Side-chain replacements in a nanobody directed at the toxin RelE

The target was the addiction module toxin RelE from unclassified Candidatus Micrarchaeota.

Target sequence: MDSFEINFEPGWDKYFAKLDHPVQERILKKIMQLQSGIQSRHLKHGLSFFVEEIGGYRIAFKSDDTAKKRKVYFAGSHKDYEKWYKSQ

Starting nanobody, numbered sequentially along the chain: QLQLVESGGGLVQAGGSLRLSCTASGSSDNMGWFRQGPGKEREFVAVILGGGRITYYVDSVKGRFTISRDNAKNTLYLQMNSLKSEDTAVYYCAAGGFINPDAYRYWGKGTRVTVSS

Computed backbone of the complex, before any changes:
Amino acid sequence: MDSFEINFEPGWDKYFAKLDHPVQERILKKIMQLQSGIQSRHLKHGLSFFVEEIGGYRIAFKSDDTAKKRKVYFAGSHKDYEKWYKSQ
Amino acid sequence: QLQLVESGGGLVQAGGSLRLSCTASGSSDNMGWFRQGPGKEREFVAVILGGGRITYYVDSVKGRFTISRDNAKNTLYLQMNSLKSEDTAVYYCAAGGFINPDAYRYWGKGTRVTVSS
Repeated sequence: MDSFEINFEPGWDKYFAKLDHPVQERILKKIMQLQSGIQSRHLKHGLSFFVEEIGGYRIAFKSDDTAKKRKVYFAGSHKDYEKWYKSQ
Repeated sequence: QLQLVESGGGLVQAGGSLRLSCTASGSSDNMGWFRQGPGKEREFVAVILGGGRITYYVDSVKGRFTISRDNAKNTLYLQMNSLKSEDTAVYYCAAGGFINPDAYRYWGKGTRVTVSS
């Protein structure tokens, strides 16, 4: 069973750190799922980010399926995702 | 090259407490604790991310274990309370990853914790 290596872009946690601990835990569990399976993914805005949704929250990451590596660039509320994305 | 040295392991009765330390030769934003019990594979225990801003625990230790760090001393801690016999393991400090042990680049040699009933 192949699994993905998960890495984090420096600064990924700018918005994440402001979230309540229970919300942080929900999002981290979703990030854990990026290690173990193929999931339906939603490409956004032509910048080659995949976006996973969990309630009102978003995780943005890049995926190299050949190298089995994924890098998380953002995790936070949908509102903060829009701010983050516009600054990319 | 980052070097990690664990300490603080020992024998403790069930219900007791123990504090593990891990001194690092340099800084890493992400550090964690793993453990390997007799006849078992190495398992994730806890991670501290973003230089200390974010912590995450495996469900079996939540509410009992606390990960923390002192960035000025490059030292990672694991406070273990309400210990159970199932917590018996060699505990390893690791740096540079998340939850998957294969993603961690740097490992300590481990410190043994034995919880007697």

All structures and binding effects described here were computed, and none was measured.

The first step put lysine in place of both Gly50 and Arg53 of the binder, and this variant was predicted to bind more weakly than the starting design. Arg53 had formed a salt bridge with target Asp13, which Gly50 only grazed. Lysine retained the charge at 53 but lacked arginine's broad hydrogen-bonding group. The variant could not be placed reliably on the target, and neither replacement could be singled out. The starting design remained the template, the best design so far and the basis of the next step.

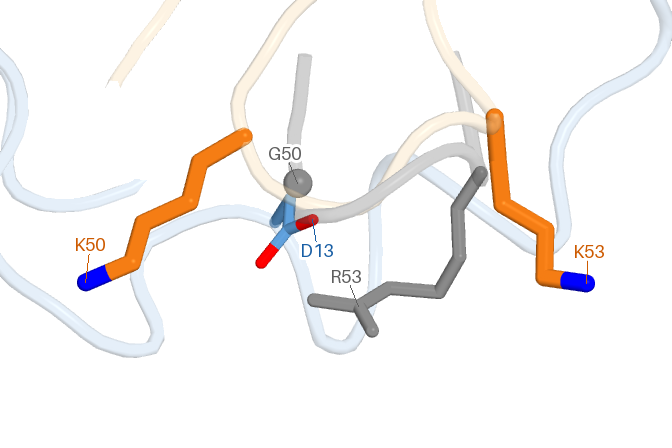
Lysine in place of binder Gly50 and Arg53 near target Asp13, with old side chains in gray, new ones in orange and target residues in blue. In every panel, a dashed line is a polar contact in that particular model; the text goes by what most predictions agree on, which may be fewer bonds.

Carrying lysine in place of Gly50 and phenylalanine in place of Arg53, the modelled complex appeared less stable than that of the template. Phenylalanine had no charge to pair with target Asp13, but no dependable structure emerged, and the lysine at binder position 50 may also have contributed.

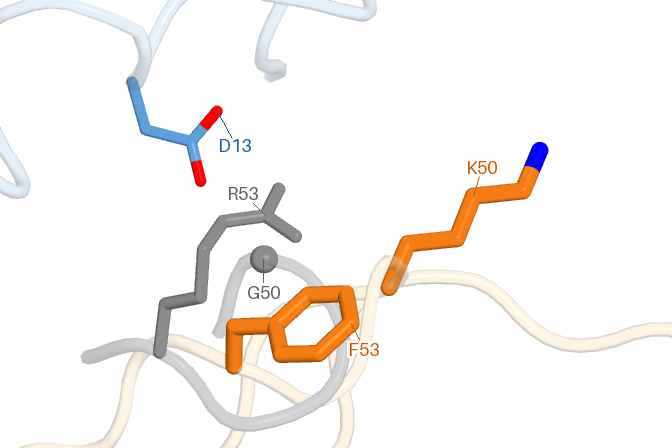
Lysine in place of binder Gly50 and phenylalanine in place of Arg53, beside target Asp13.

Glycine in place of binder Pro101 had essentially no expected effect on affinity. Neither residue made a lasting contact with the target. Elsewhere, binder Asn30 gained a hydrogen bond to the backbone of target Ile6, while binder Tyr56 traded its packing against target Leu28 and Met32 for Glu25. These changes may have offset one another, and proline was kept.

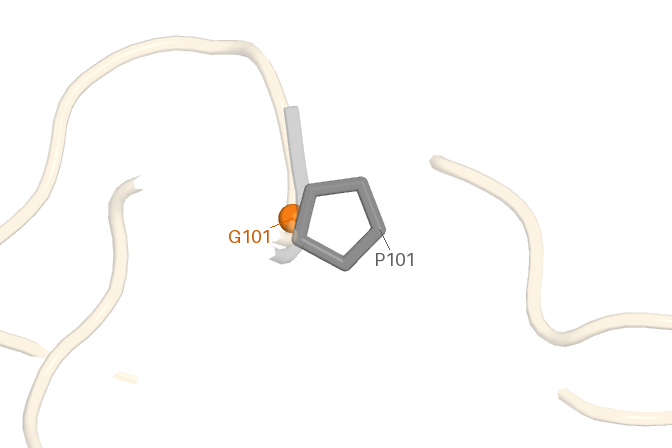
Glycine in place of binder Pro101, with the old binder superimposed on the new pose and no target residue near enough to draw.

With tyrosine in place of binder Arg53, the predicted strength of binding shrank. The neutral ring could not reproduce the salt bridge to target Asp13, and the binder's placement became uncertain. Because this replacement came alone, it suggested that arginine's charge or shape suited this site in the starting design. The template was unchanged.

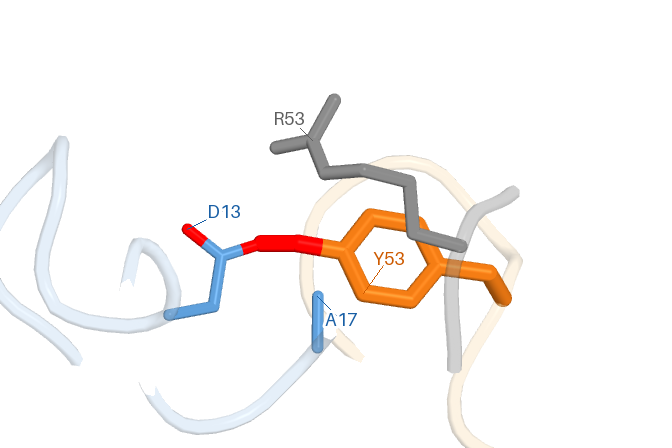
Tyrosine in place of binder Arg53, with target Asp13 and Ala17.

The variant with tryptophan in place of Leu49 and tyrosine in place of Ala103 was computed to be a weaker binder than the template. Leu49 had lightly touched target Trp12 and Leu28, and Ala103 had rested against target Glu5. Both replacements added considerable bulk, so crowding was plausible, although there was no reliable complex to show it. Neither was retained.

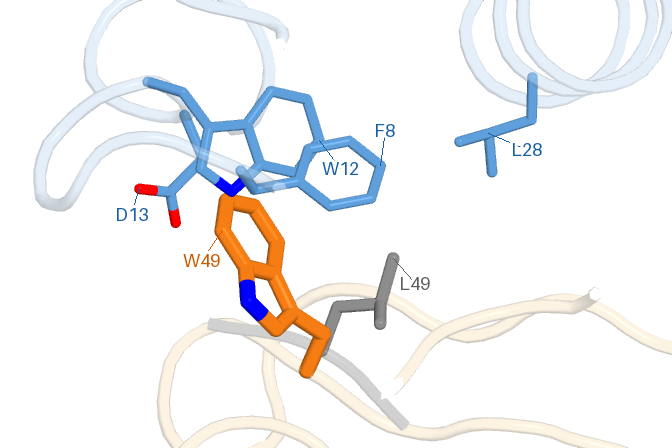
Tryptophan in place of binder Leu49, with the variant superimposed on the earlier pose near target Phe8, Trp12, Asp13 and Leu28.

With valine in place of binder Ile99, the complex appeared more stable in the prediction than that of the template. Valine, smaller by one carbon, preserved the hydrophobic contact with target Met32. In addition, binder Leu49 now packed against target Trp12, and binder Tyr56 against target Glu25. The shorter side chain may have let the rest of the surface settle more closely. This variant became the template.

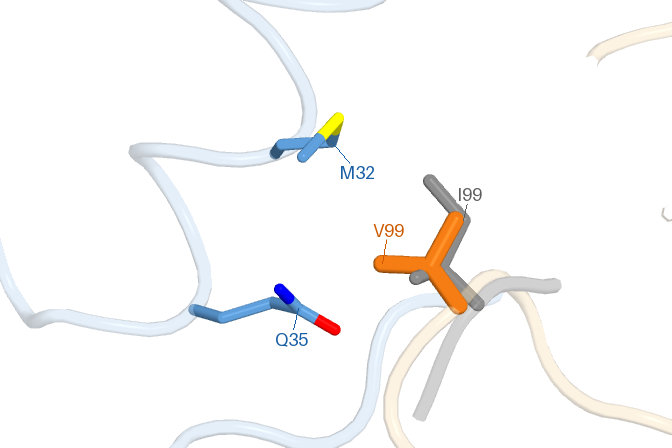
Valine in place of binder Ile99, with target Met32 and Gln35.

The predicted effect on affinity of leucine in place of Ile54, together with histidine in place of Arg105, was strongly detrimental. Binder Ile54 had lain against target Trp12 and Phe16, whereas binder Arg105 had been near the similarly charged target Lys69. Histidine should have eased that repulsion, so suspicion fell on the different branching of leucine beside the aromatic rings. However, the replacements were not separated and the variant had no convincing binding mode. Both were discarded.

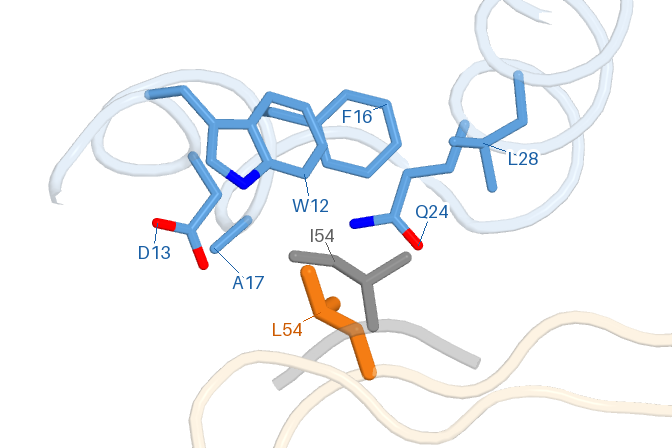
Leucine in place of binder Ile54, among target residues including Trp12, Asp13, Phe16 and Leu28.

For the variant with tyrosine in place of binder Phe98, the computed strength of binding fell sharply. Phe98 had occupied a hydrophobic patch formed by target Phe8, Leu28, Ile31 and Met32. Tyrosine differed only by a hydroxyl, which was probably costly to accommodate and strip of water there. The variant could not be positioned with confidence, and phenylalanine stayed.

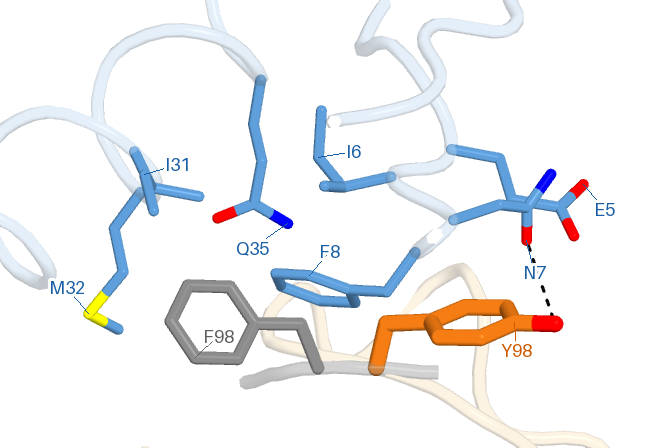
Tyrosine in place of binder Phe98, with target residues including Ile6, Phe8, Ile31, Met32 and Gln35.

Phenylalanine in place of Asn30, combined with leucine in place of Asn100, gave a binder predicted to be weaker than the template. Asn30 had only brushed target Phe8, and Asn100 had made a hydrogen bond to target Ser3. A leucine side chain could make no such bond, but without a trustworthy structure the loss could not be assigned to either position. Both asparagines were kept.

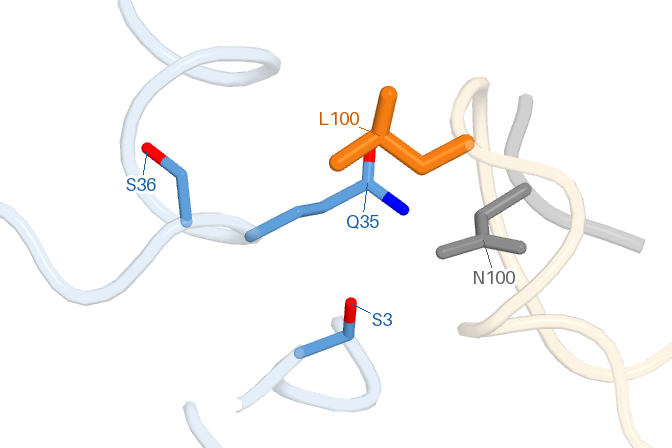
Leucine in place of binder Asn100, with target Ser3, Gln35 and Ser36.

Carrying threonine in place of binder Ala103, the modelled complex appeared less stable than that of the template. Threonine still lay against target Glu5, but binder Leu49 lost its packing with target Trp12. Binder Tyr56 gained contact with target Lys29, whose positive charge also came near that of binder Lys62. The larger residue may have disturbed the fit at a distance, and it was not carried forward.

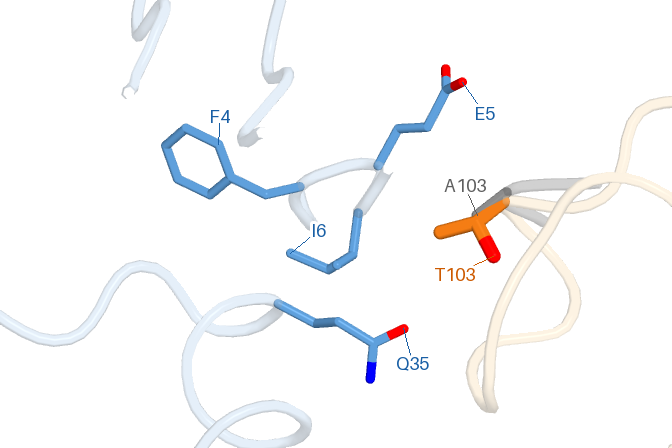
Threonine in place of binder Ala103, with target Phe4, Glu5, Ile6 and Gln35.

No appreciable effect on affinity was expected from aspartate in place of binder Asn100. The hydrogen bond to target Ser3 gave way to glancing contacts with Ser3 and Gln35. Binder Phe98 gained packing with target Ile6 and binder Tyr56 with target Lys29, while binder Lys62 again approached the like charge of Lys29. Gains and losses seemed to balance, and the template stood.

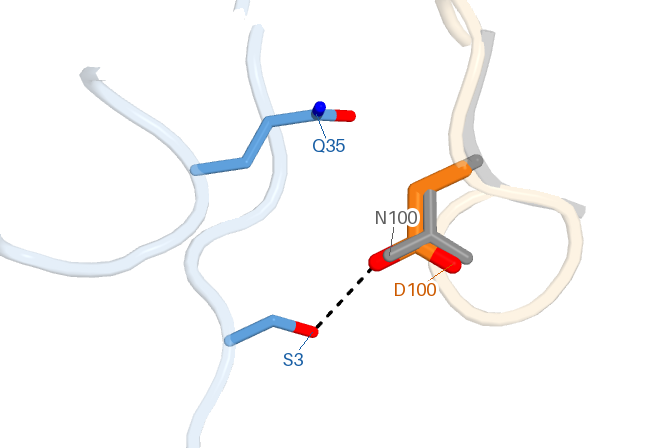
Aspartate in place of binder Asn100, with target Ser3 and Gln35.

With glutamate in place of binder Asp102, the predicted strength of binding persisted. Aspartate had no consistent partner on the target, and the longer glutamate only just reached target Ser3 and Glu5, as suited a peripheral position. The replacement was not adopted.

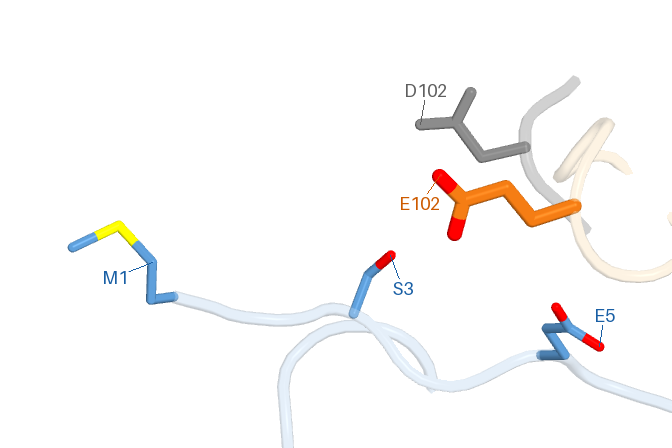
Glutamate in place of binder Asp102, with target Met1, Ser3 and Glu5.

The variant with valine in place of Ile54 and aspartate in place of Asn100 was predicted to be a far stronger binder than the template. Ile54 had packed against target Trp12 and Phe16, and Val54 contacted these as well as target Asp13 and Leu28. Asp100 again gave up the hydrogen bond to target Ser3. Binder Asp29 gained packing and a hydrogen bond with target Asn7, and binder Asn30 bonded to the backbone of target Ile6. Binder Arg53 lost its salt bridge to target Asp13, which was evidently dispensable here, and binder Phe98 and Ala103 lost their packing with target Leu28 and Glu5, respectively.

Since Asp100 alone had been neutral on the same template, Val54 was the likelier source of the gain, perhaps by permitting a closer fit, although it might have depended on Asp100. Both replacements joined Val99 in the new template.

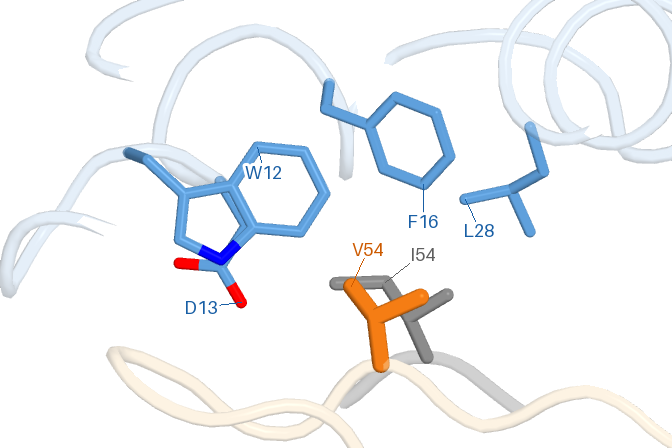
Valine in place of binder Ile54, with target Trp12, Asp13, Phe16 and Leu28.

When tyrosine was put in place of Phe98 on this template, the computed complex appeared less stable. The ring kept its contacts with target Ile6, Ile31, Met32 and Gln35, and the tyrosine added packing with target Phe8 and a hydrogen bond to the backbone of target Leu28. Binder Val99 and Asp100 gained backbone hydrogen bonds to target Gln35, and Asp100 also bonded to target Ser3, while binder Arg53 lost its backbone bond to target Asp13. The added bonds apparently did not repay the cost of burying a hydroxyl, and Phe98 was retained.

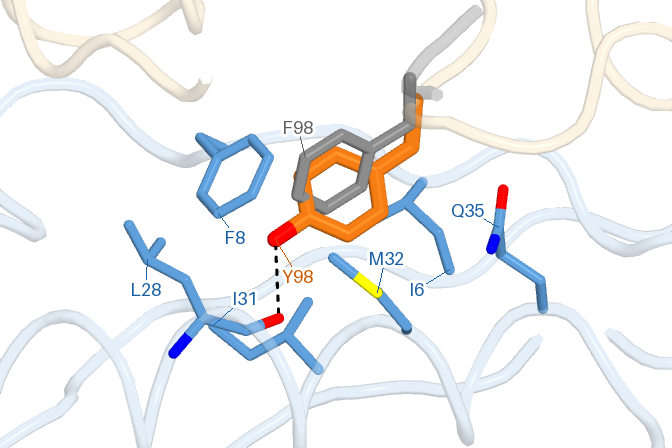
Tyrosine in place of binder Phe98, with target Ile6, Phe8, Leu28, Ile31, Met32 and Gln35.

Glutamate in place of binder Asp102, repeated on the current template, had no clear effect on predicted affinity. Neither side chain engaged the target steadily, which probably explained the indifference. The template kept aspartate.

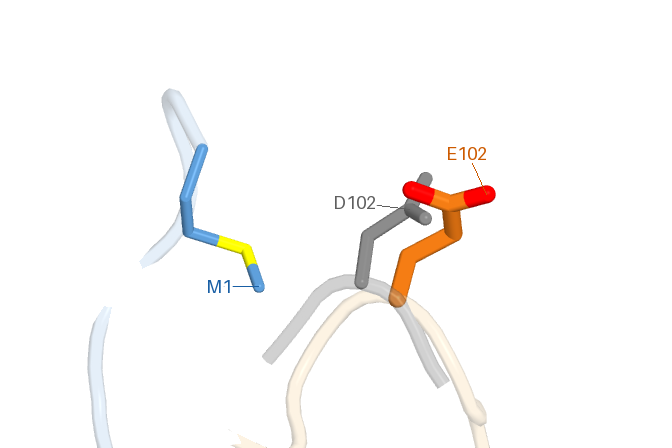
Glutamate in place of binder Asp102, with target Met1.

For the variant with tryptophan alone in place of binder Leu49, the modelled strength of binding shrank. Leucine had packed against target Phe8 and Trp12, and tryptophan also reached target Leu28, but the binder shifted. Binder Val54, Phe98 and Ala103 gained contacts with target Ala17, Phe8 and Glu5, respectively. Meanwhile, binder Asp29 lost its hold on target Asn7, and binder Asn30 its bond to the backbone of target Ile6. The large ring seemed to add packing at the expense of these polar contacts, and leucine was kept.

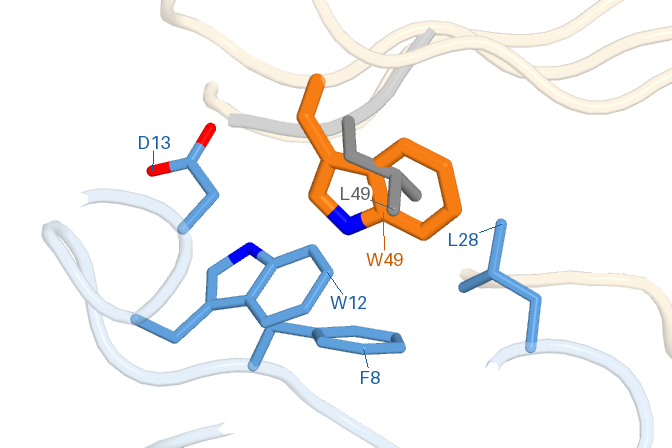
Tryptophan in place of binder Leu49, with the old binder superimposed on the new pose near target Phe8, Trp12, Asp13 and Leu28.

The best design overall carried valine in place of Ile54, valine in place of Ile99 and aspartate in place of Asn100. It was predicted to bind far better than the starting design, and its interface was modelled with moderate confidence.

Final sequence: QLQLVESGGGLVQAGGSLRLSCTASGSSDNMGWFRQGPGKEREFVAVILGGGRVTYYVDSVKGRFTISRDNAKNTLYLQMNSLKSEDTAVYYCAAGGFVDPDAYRYWGKGTRVTVSS

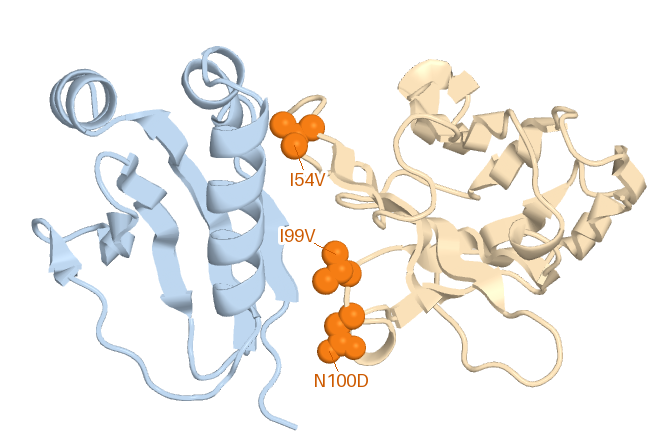
The whole final complex, with the target in pale blue, the binder in pale orange and the side chains that differ from the start as orange spheres.

Taken together, the predictions favored a hydrophobic binding surface with closely matched side-chain sizes. On the binder, this meant phenylalanine at 98 against target Ile6, Ile31, Met32 and Gln35, valine at 99 against target Met32, valine at 54 against target Trp12, Phe16 and Leu28, and leucine at 49 against target Phe8 and Trp12. Binder Tyr56, which was never varied, covered target Glu25, Leu28 and Met32 on a helix. In the favored design, polar contacts bordered this core: binder Asp29 and Asn30 bonded to the target strand from Ile6 to Phe8, the backbone of binder Gly50, Gly51 and Arg53 bonded to target Trp12, Gly11 and Asp13, and binder Lys62 paired with target Glu25.

The predictions disfavored a ring hydroxyl at binder position 98, tryptophan at 49, tyrosine at 53 and threonine in place of the small alanine at 103. Leucine at 54, lysine at 50 and hydrophobic residues at 30 and 100 were also suspect, though tested only in combinations, while the replacements at 101 and 102 made little difference. In general, predicted binding was served better by compact hydrophobic side chains that left the bonds to the target strand intact than by added bulk.